# Side-chain preferences of a nanobody against a heme-binding protein

The target was a heme-binding protein from Pseudomonadota: MITTDKRSLISVAAAQALIKEVVDHASGHNWKIAVVVVDPWGAVVAALRMDGVSAPVFDFAHDKAYTAGTLGTTTEAFQQRMASSDALRMGLVNRPRLCAWPGGLPLFSDGELVGGIGVSGAASDDDVTCAERARSALGLR

The starting binder was a nanobody (VHH): QVQLQESGGGLVQAGGSLRLSCAVSGIDISKFNNYWYRQAPGKQRELVAIITNTDEIFYADSAKGRFTISRDNTKNTVYLQMDNLKPEDTAVYYCNAANLLDDYWGQGTQVTVSS

The predicted pose of the binder on its target:
């Protein structure tokens, strides 16, 4: 019987590269955003808040990353699931850090969940685009 | 004073190869993520390849299977081997060394691929 399990986690170097891609894209559009990268347990690996971005906007980016990285689903998909169940909607009130609006993406490497990324501060579609472009640039899914 | 100097660009026929070099002074490249970007006329600059400070390597889809990034820490130099070049690879190629605090760019080297 196997008594332990081995897991891959996103590295800090990859998290820094993801953040750079998000910030470069957002800056090219003159958007001010926050970006957070977490591991599969929701622990922050790296984060960046652009100048002038408020603490609540950073907190939203963190919540998006946490939700996507721990549940293995986009925050948009989580929103859809929450909308389908009164019990789930009511349950969100009692759960800190779960976020049910777009801007959070899971990070998969070779089919394994290795973390999550969250972006907040632009329009919801643009937050998603920032995260999607960065994930694609590093060959993550 | 930090300097990144690209070399190895030039004119090459389609199907050919080039090896770009980025010689770096003023910083230790092993402490940075090292990037190659390119920018074609009228287009946004796009990422080509990354080698991280822990030797993890990532390629953009356009570069996979044809380009190879590498680093020689003893020479403080980053390389991009480009094989099976296509006209759409024509661009100015930039090296970049970055971490959370610092973001250093070279001036770029022109690569032109003729059909």
């Amino acid at each position: 019987m196997i008594t332990t399990d081995k897991r891959s986690l996103i590295s800090v170097a990859a998290a820094q590269a993801l953040i750079k891609e998000v910030v470069d894209h957002a800056s090219g559009h003159n958007w001010k955003i926050a970006v957070v990268v977490v591991d599969p347990w929701g622990a922050v690996v790296a984060a960046l808040r652009m100048d002038g971005v408020s603490a609540p906007v950073f907190d939203f980016a963190h919540d998006k990353a946490y939700t996507a990285g721990t549940l293995g689903t986009t925050t948009e998909a989580f929103q859809q699931r929450m909308a389908s169940s009164d019990a789930l909607r009511m349950g969100l009130v009692n759960r800190p850090r779960l976020c049910a609006w777009p801007g959070g993406l899971p990070l998969f490497s070779d089919g394994e969940l290795v973390g999550g990324i969250g972006v907040s501060g632009a329009a919801s579609d643009d937050d998603v685009t920032c995260a999607e472009r960065a994930r694609s640039a590093l060959g993550l899914r | 004073q930090v300097q990144l100097q690209e070399s190895g660009g030039g004119l090459v026929q389609a199907g050919g190869s080039l090896r770009l070099s980025c010689a770096v002074s003023g910083i230790d490249i092993s402490k940075f993520n090292n990037y190659w970007y390119r920018q074609a006329p009228g287009k946004q600059r796009e990422l080509v390849a990354i080698i991280t400070n822990t030797d993890e390597i990532f390629y953009a889809d356009s570069a996979k299977g044809r380009f190879t990034i590498s680093r020689d820490n003893t020479k403080n130099t980053v390389y991009l081997q480009m094989d099976n070049l296509k006209p759409e690879d024509t661009a100015v190629y930039y090296c970049n060394a970055a971490n959370l605090l610092d973001d250093y760019w070279g001036q770029g080297t022109q690569v032109t691929v003729s059909s």

The site lay mainly on two helical stretches of the target, one bearing A13, Q16, A17, I19, K20, E21 and D24, the other R133, A137 and L138. Strand residue L48 and loop residue G139 completed a surface of mixed nonpolar, polar and charged character. Numbering is sequential along each chain and follows no antibody convention.

All structures and outcomes were computed rather than measured, with the effect of each swap inferred from how a predictive model rated the interface. Each design was made from the running best, initially the starting nanobody.

## 1. N33F

The first design carried N33F in CDR1, and its predicted affinity was far higher. The starting nanobody could not be placed reliably on the target, whereas F33 now rested against target A13 and Q16. Alanine leaves room on a helix surface, and a broad nonpolar ring probably covered this patch better than a small polar amide could. This design became the running best.

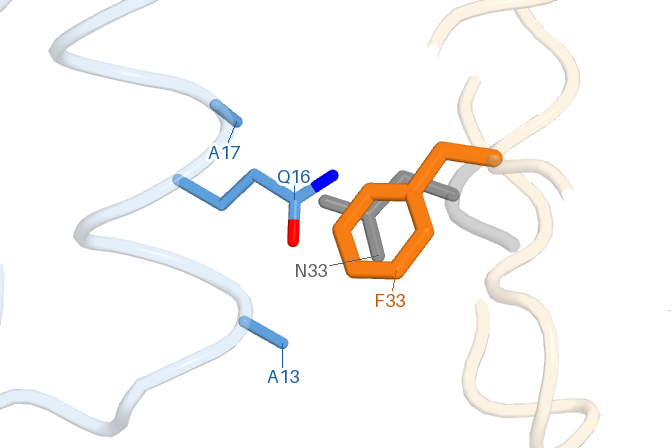
N33F beside target A13, Q16 and A17, with the old side chain in gray, the new one in orange and target residues in blue. These views use one predicted model apiece and draw its polar contacts as dashes; the discussion ignores those that don't recur across predictions.

## 2. F33L and T52S

Combining F33L with T52S in CDR2 lowered predicted affinity. L33 still met target A13 and Q16, and S52, like the threonine before it, only grazed A13. Binder Y35 and Y37 gained packing against target A17 and K20, respectively, while binder L47 lost target A137. The smaller side chains may have let the nanobody settle differently, though their effects could not be separated. Neither swap was kept.

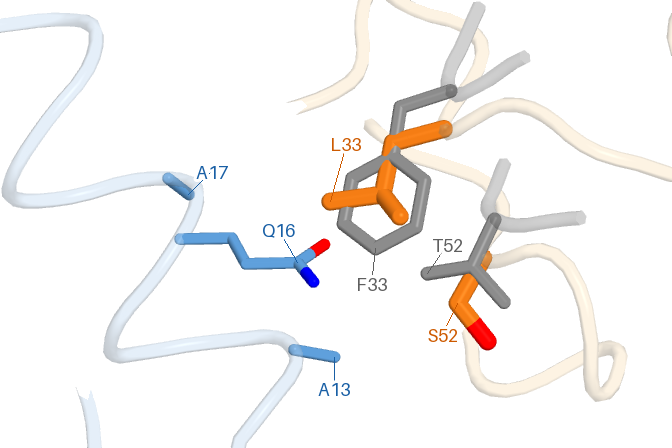
F33L and T52S with target A13, Q16 and A17.

## 3. I50V

With I50V alone in CDR2, predicted affinity was lower than for the running best. I50 had lightly brushed target A17 and L138, but valine, one carbon smaller, made no consistent contact. Even this marginal nonpolar contact appeared useful, and I50 was retained.

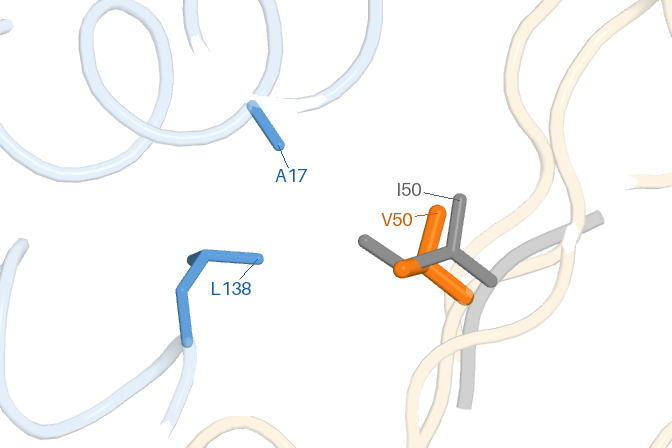
I50V near target A17 and L138.

## 4. F33I and D103M

The pairing of F33I with D103M in CDR3 gave far lower predicted affinity and was discarded. It removed the ring lying against target A13 and Q16, together with a negative charge close to target D24, and no reliable binding arrangement emerged. Any relief of charge repulsion was apparently outweighed, perhaps by a poor fit of the branched isoleucine, although methionine could also have contributed.

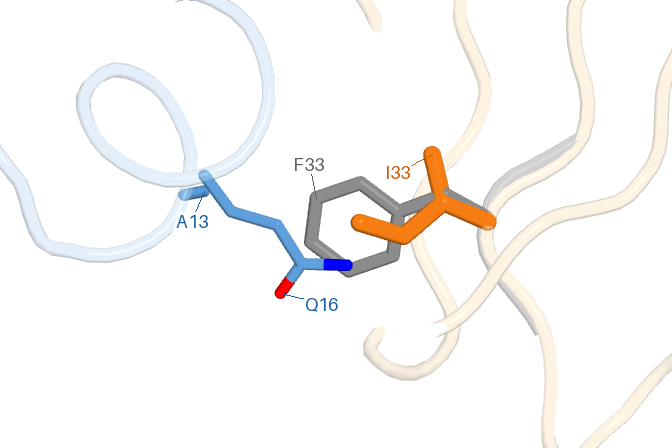
F33I laid onto the earlier design's pose, with target A13 and Q16.

## 5. D28T and A98D

The swaps D28T in CDR1 and A98D in CDR3 raised predicted affinity greatly. Position 28 made no lasting contact with the target in either form. D98 lay against target K20, as alanine had, while binder Y37 gained packing with K20 and binder L100 with target I19 and K20. A carboxylate near lysine is electrostatically plausible and may have helped seat CDR3, but no salt bridge from D98 was identified, and neither swap was tested alone. Both joined F33 in the running best.

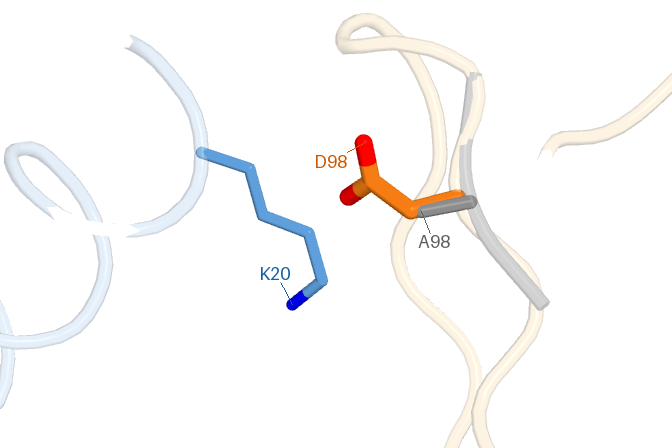
A98D beside target K20.

## 6. F58W and D98Y

When F58W in CDR2 accompanied D98Y, predicted affinity fell far below that of the running best. Tryptophan extended position 58's contact from target L138 to A137 as well, and Y98 still touched target K20. However, binder L47 lost its packing with A137, and binder L100 with K20. The larger rings may have displaced their neighbours, and the lost negative charge may also have mattered. F58 and D98 stayed.

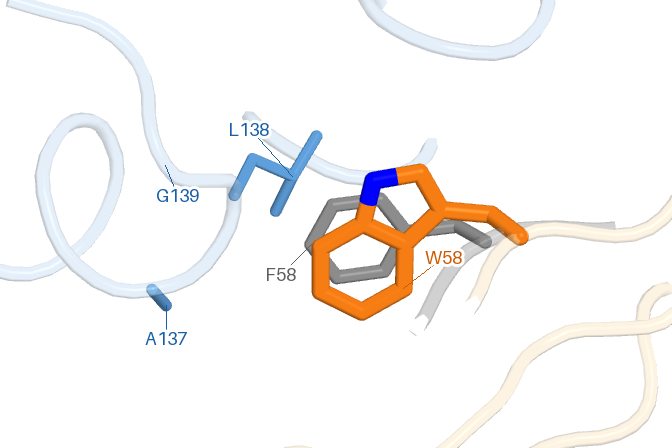
F58W with target A137, L138 and G139.

## 7. F33L and L100Y

A design bearing F33L and L100Y had much lower predicted affinity. In the running best, F33 covered target A13 and Q16, while L100 fitted against target Q16, I19 and K20. The variant could not be positioned with confidence. Reduced coverage at 33 and crowding at 100 were both possible causes, and both swaps were dropped.

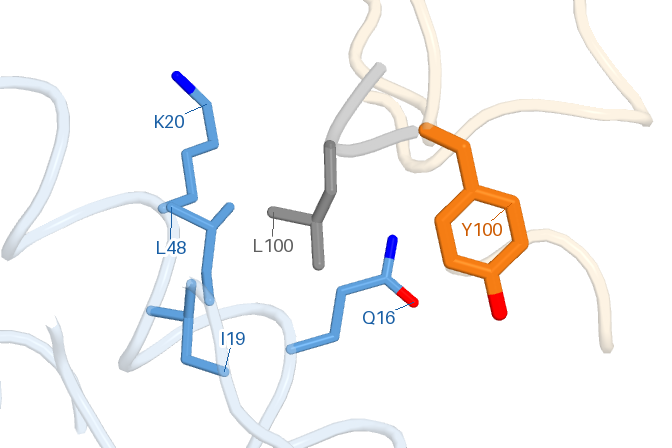
L100Y overlaid on the earlier design's pose, with target Q16, I19, K20 and L48.

## 8. N96Q and D98E

Lengthening two CDR3 side chains through N96Q and D98E sharply lowered predicted affinity. N96 had just reached target K20 and D98 had packed against it, but the new design had no well-defined placement. Each swap preserved the functional group and added one methylene, which suggested that geometry around this lysine mattered. The running best was unchanged.

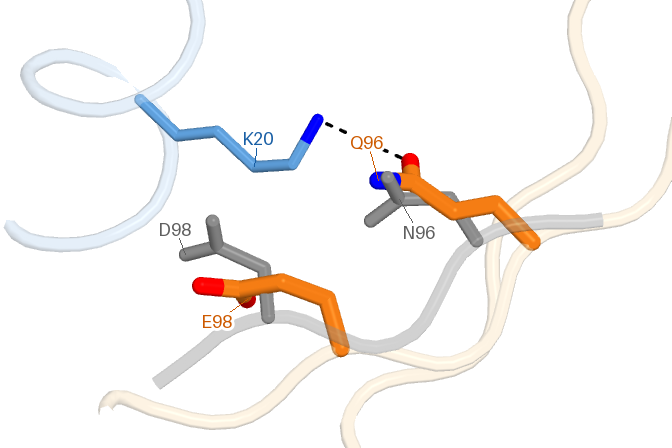
N96Q and D98E around target K20.

## 9. Y35Q and T52M

Together, Y35Q in CDR1 and T52M yielded far lower predicted affinity and were set aside. Y35 had leaned on target K20 and T52 had skimmed target A13, whereas the variant's contacts were too uncertain to assign. Glutamine may have been a poor substitute for a ring against the lysine's hydrocarbon chain, or methionine too long for the space beside A13.

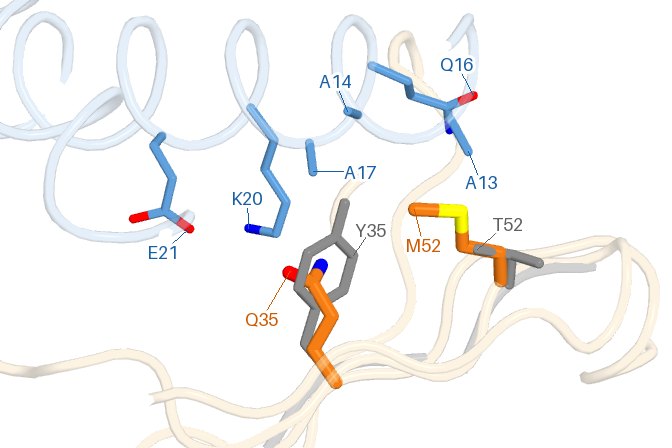
Y35Q and T52M laid onto the earlier design's pose, with target A13, A14, Q16, A17, K20 and E21.

## 10. F32Y and D103N

After F32Y in CDR1 and D103N, predicted affinity was higher. Neither residue at position 32 engaged the target steadily. D103 had formed a salt bridge with target K20 but also sat near the like charge of target D24, and neutral N103 instead hydrogen-bonded to D24. Binder F58 gained contact with target A137, while binder Y37 lost its packing with K20. Replacing repulsion with a hydrogen bond plausibly repaid the lost salt bridge, although an indirect effect of Y32 remained possible. Both swaps entered the running best.

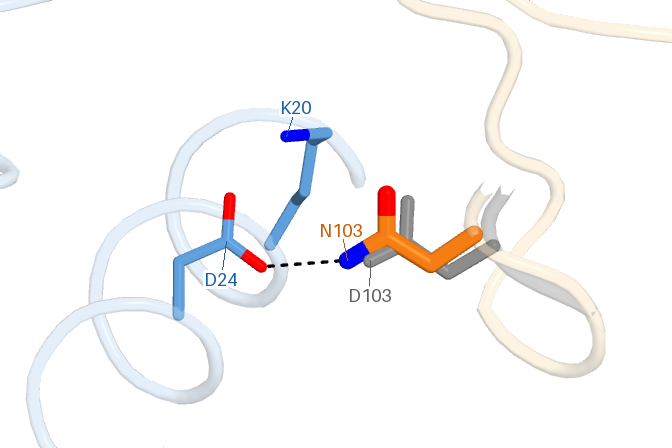
D103N with target K20 and D24.

## 11. Y35D

The single swap Y35D left predicted affinity far lower. Without the tyrosine that had rested against target K20, the nanobody found no dependable orientation. Although aspartate offered a charge complementary to lysine, this position seemed to need the ring's reach and packing surface, a reading consistent with the earlier design containing Y35Q. Y35 was kept.

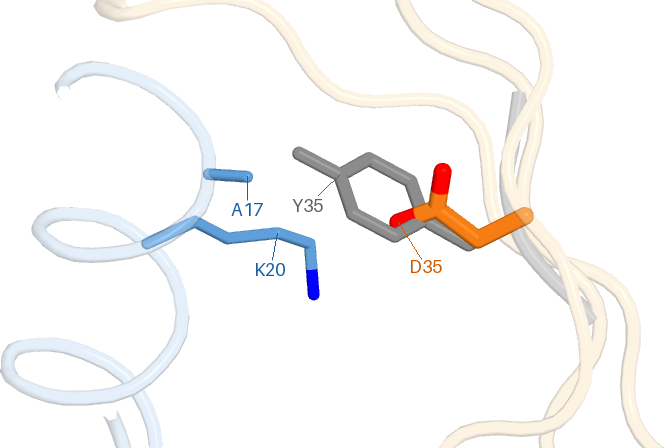
Y35D superimposed on the earlier design's pose, with target A17 and K20.

## 12. F33Q and N96Y

Introducing F33Q with N96Y caused a large drop in predicted affinity. F33's packing against target A13 and Q16 and N96's light touch on target K20 gave way to an uncertain complex. An amide at 33 recalled the starting asparagine, while tyrosine at 96 may have crowded the lysine. Either could have accounted for the loss, and neither was carried forward.

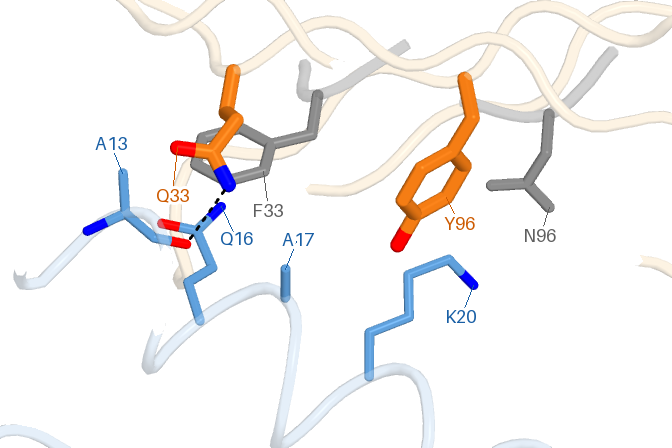
F33Q and N96Y with target A13, Q16, A17 and K20.

## 13. D98E and L100A

For D98E combined with L100A, predicted affinity was far below that of the running best. D98 and L100 had both contacted target K20, with L100 also covering target Q16 and I19, but the variant could not be placed reliably. Alanine was probably too short to span that patch, although the longer acid at 98 confounded this reading. The design was discarded.

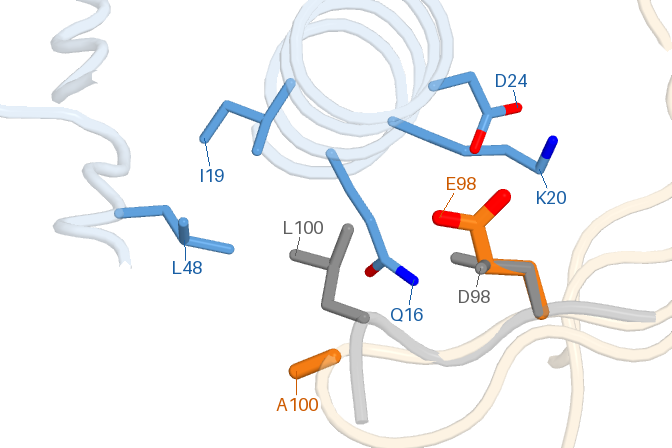
D98E and L100A laid onto the earlier design's pose, with target Q16, I19, K20, D24 and L48.

## 14. D98R and N103M

The swaps D98R and N103M produced much lower predicted affinity. Arginine brought a positive charge to a position that had touched target K20, and methionine lacked the amide through which N103 bonded to target D24. Repulsion and a lost hydrogen bond were reasonable explanations, but the modelled complex was too uncertain to confirm either. The running best stood.

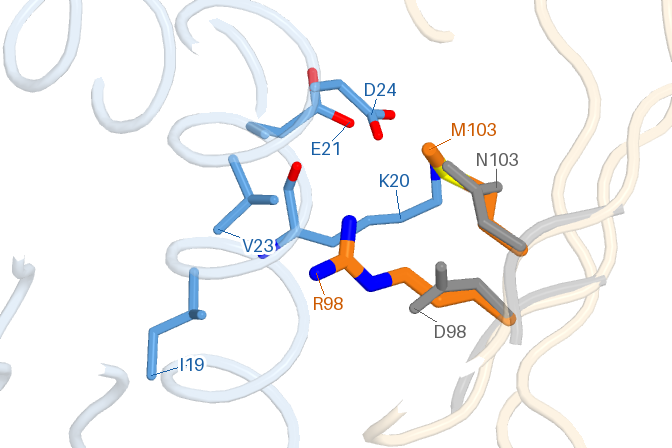
D98R and N103M overlaid on the earlier design's pose, with target I19, K20, E21, V23 and D24.

## 15. F58I and L100F

With F58I and L100F, predicted affinity fell steeply. F58 had covered target A137 and L138, and L100 had lain against target Q16, I19 and K20, whereas the variant had no trustworthy arrangement. Both positions remained nonpolar, so shape probably mattered at one or both. Neither swap was retained.

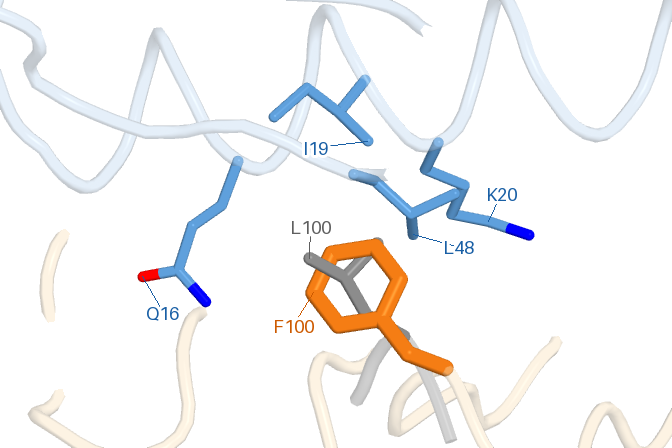
L100F beside target Q16, I19, K20 and L48.

## 16. D98E

On its own, D98E made predicted affinity far lower. Glutamate kept the contact with target K20 and added a hydrogen bond to target Q16, yet binder L100 lost its packing with K20. The extra methylene may have disturbed the fit of CDR3 more than the new bond could repay. This swap could therefore have sufficed for the losses in designs 8 and 13. D98 remained.

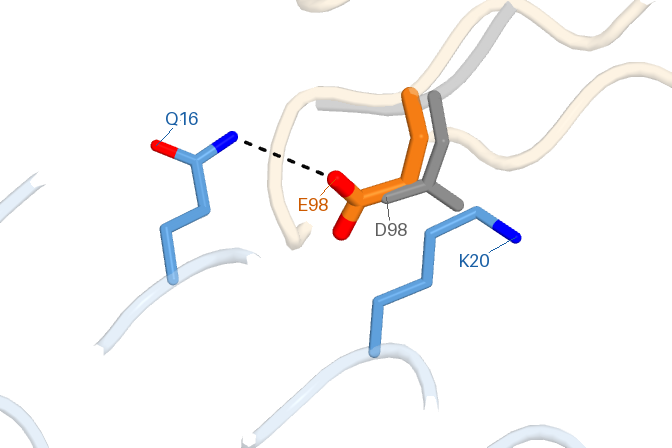
D98E with target Q16 and K20.

## 17. N96L

The swap N96L also gave far lower predicted affinity and was not kept. N96 had only grazed target K20, yet with leucine the nanobody's placement became uncertain. So slight a contact did not explain the loss. The small amide may have supported the shape of CDR3, which would also fit the designs containing glutamine or tyrosine here.

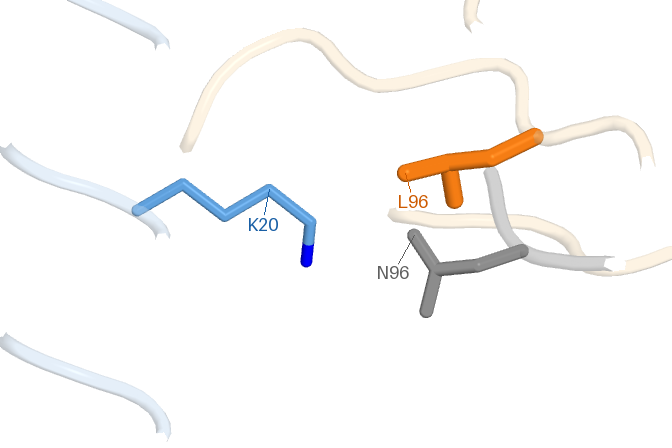
N96L near target K20.

## The resulting binder and the target's preferences

Design 10 was the best overall, with far higher predicted affinity than the starting nanobody and a confidently modelled interface. It carried D28T, F32Y, N33F, A98D and D103N.

Its sequence was: QVQLQESGGGLVQAGGSLRLSCAVSGITISKYFNYWYRQAPGKQRELVAIITNTDEIFYADSAKGRFTISRDNTKNTVYLQMDNLKPEDTAVYYCNADNLLDNYWGQGTQVTVSS

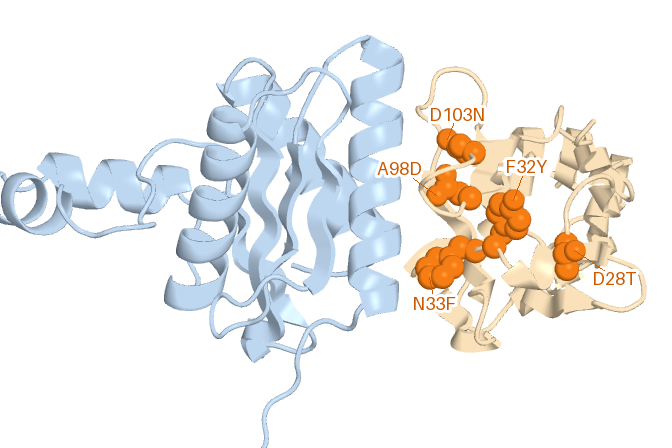
The whole final complex, with the target in pale blue, the binder in pale orange and side chains that differ from the start as orange spheres.

The predictions favored a binder that covered the helical surface with well-fitted nonpolar groups and surrounded target K20. Phenylalanine at binder position 33, against target A13 and Q16, was the only improvement traced to a single swap. Around K20, single swaps supported tyrosine at binder position 35, a small amide at 96 and the shorter acid, aspartate, at 98. Isoleucine was likewise preferred to valine at 50.

Evidence from paired swaps was less direct. It favored binder L100 against target Q16, I19 and K20, aromatic F58 against target A137 and L138, and a neutral hydrogen-bond donor, N103, facing target D24. The binder's framework also contributed, through positions that were never varied: Y37 hydrogen-bonded to target K20 and E21 and packed against E21, Q44 hydrogen-bonded to target R133, and L47 rested on target A137.

The predictions disfavored designs that gave up the rings at binder positions 33, 35 or 58, enlarged the side chains at 96 or 98, or changed the size of L100. Keeping a charge or adding a contact did not ensure higher predicted affinity, so a swap at this site was best judged by its effect on neighbouring packing as well as by its own chemistry.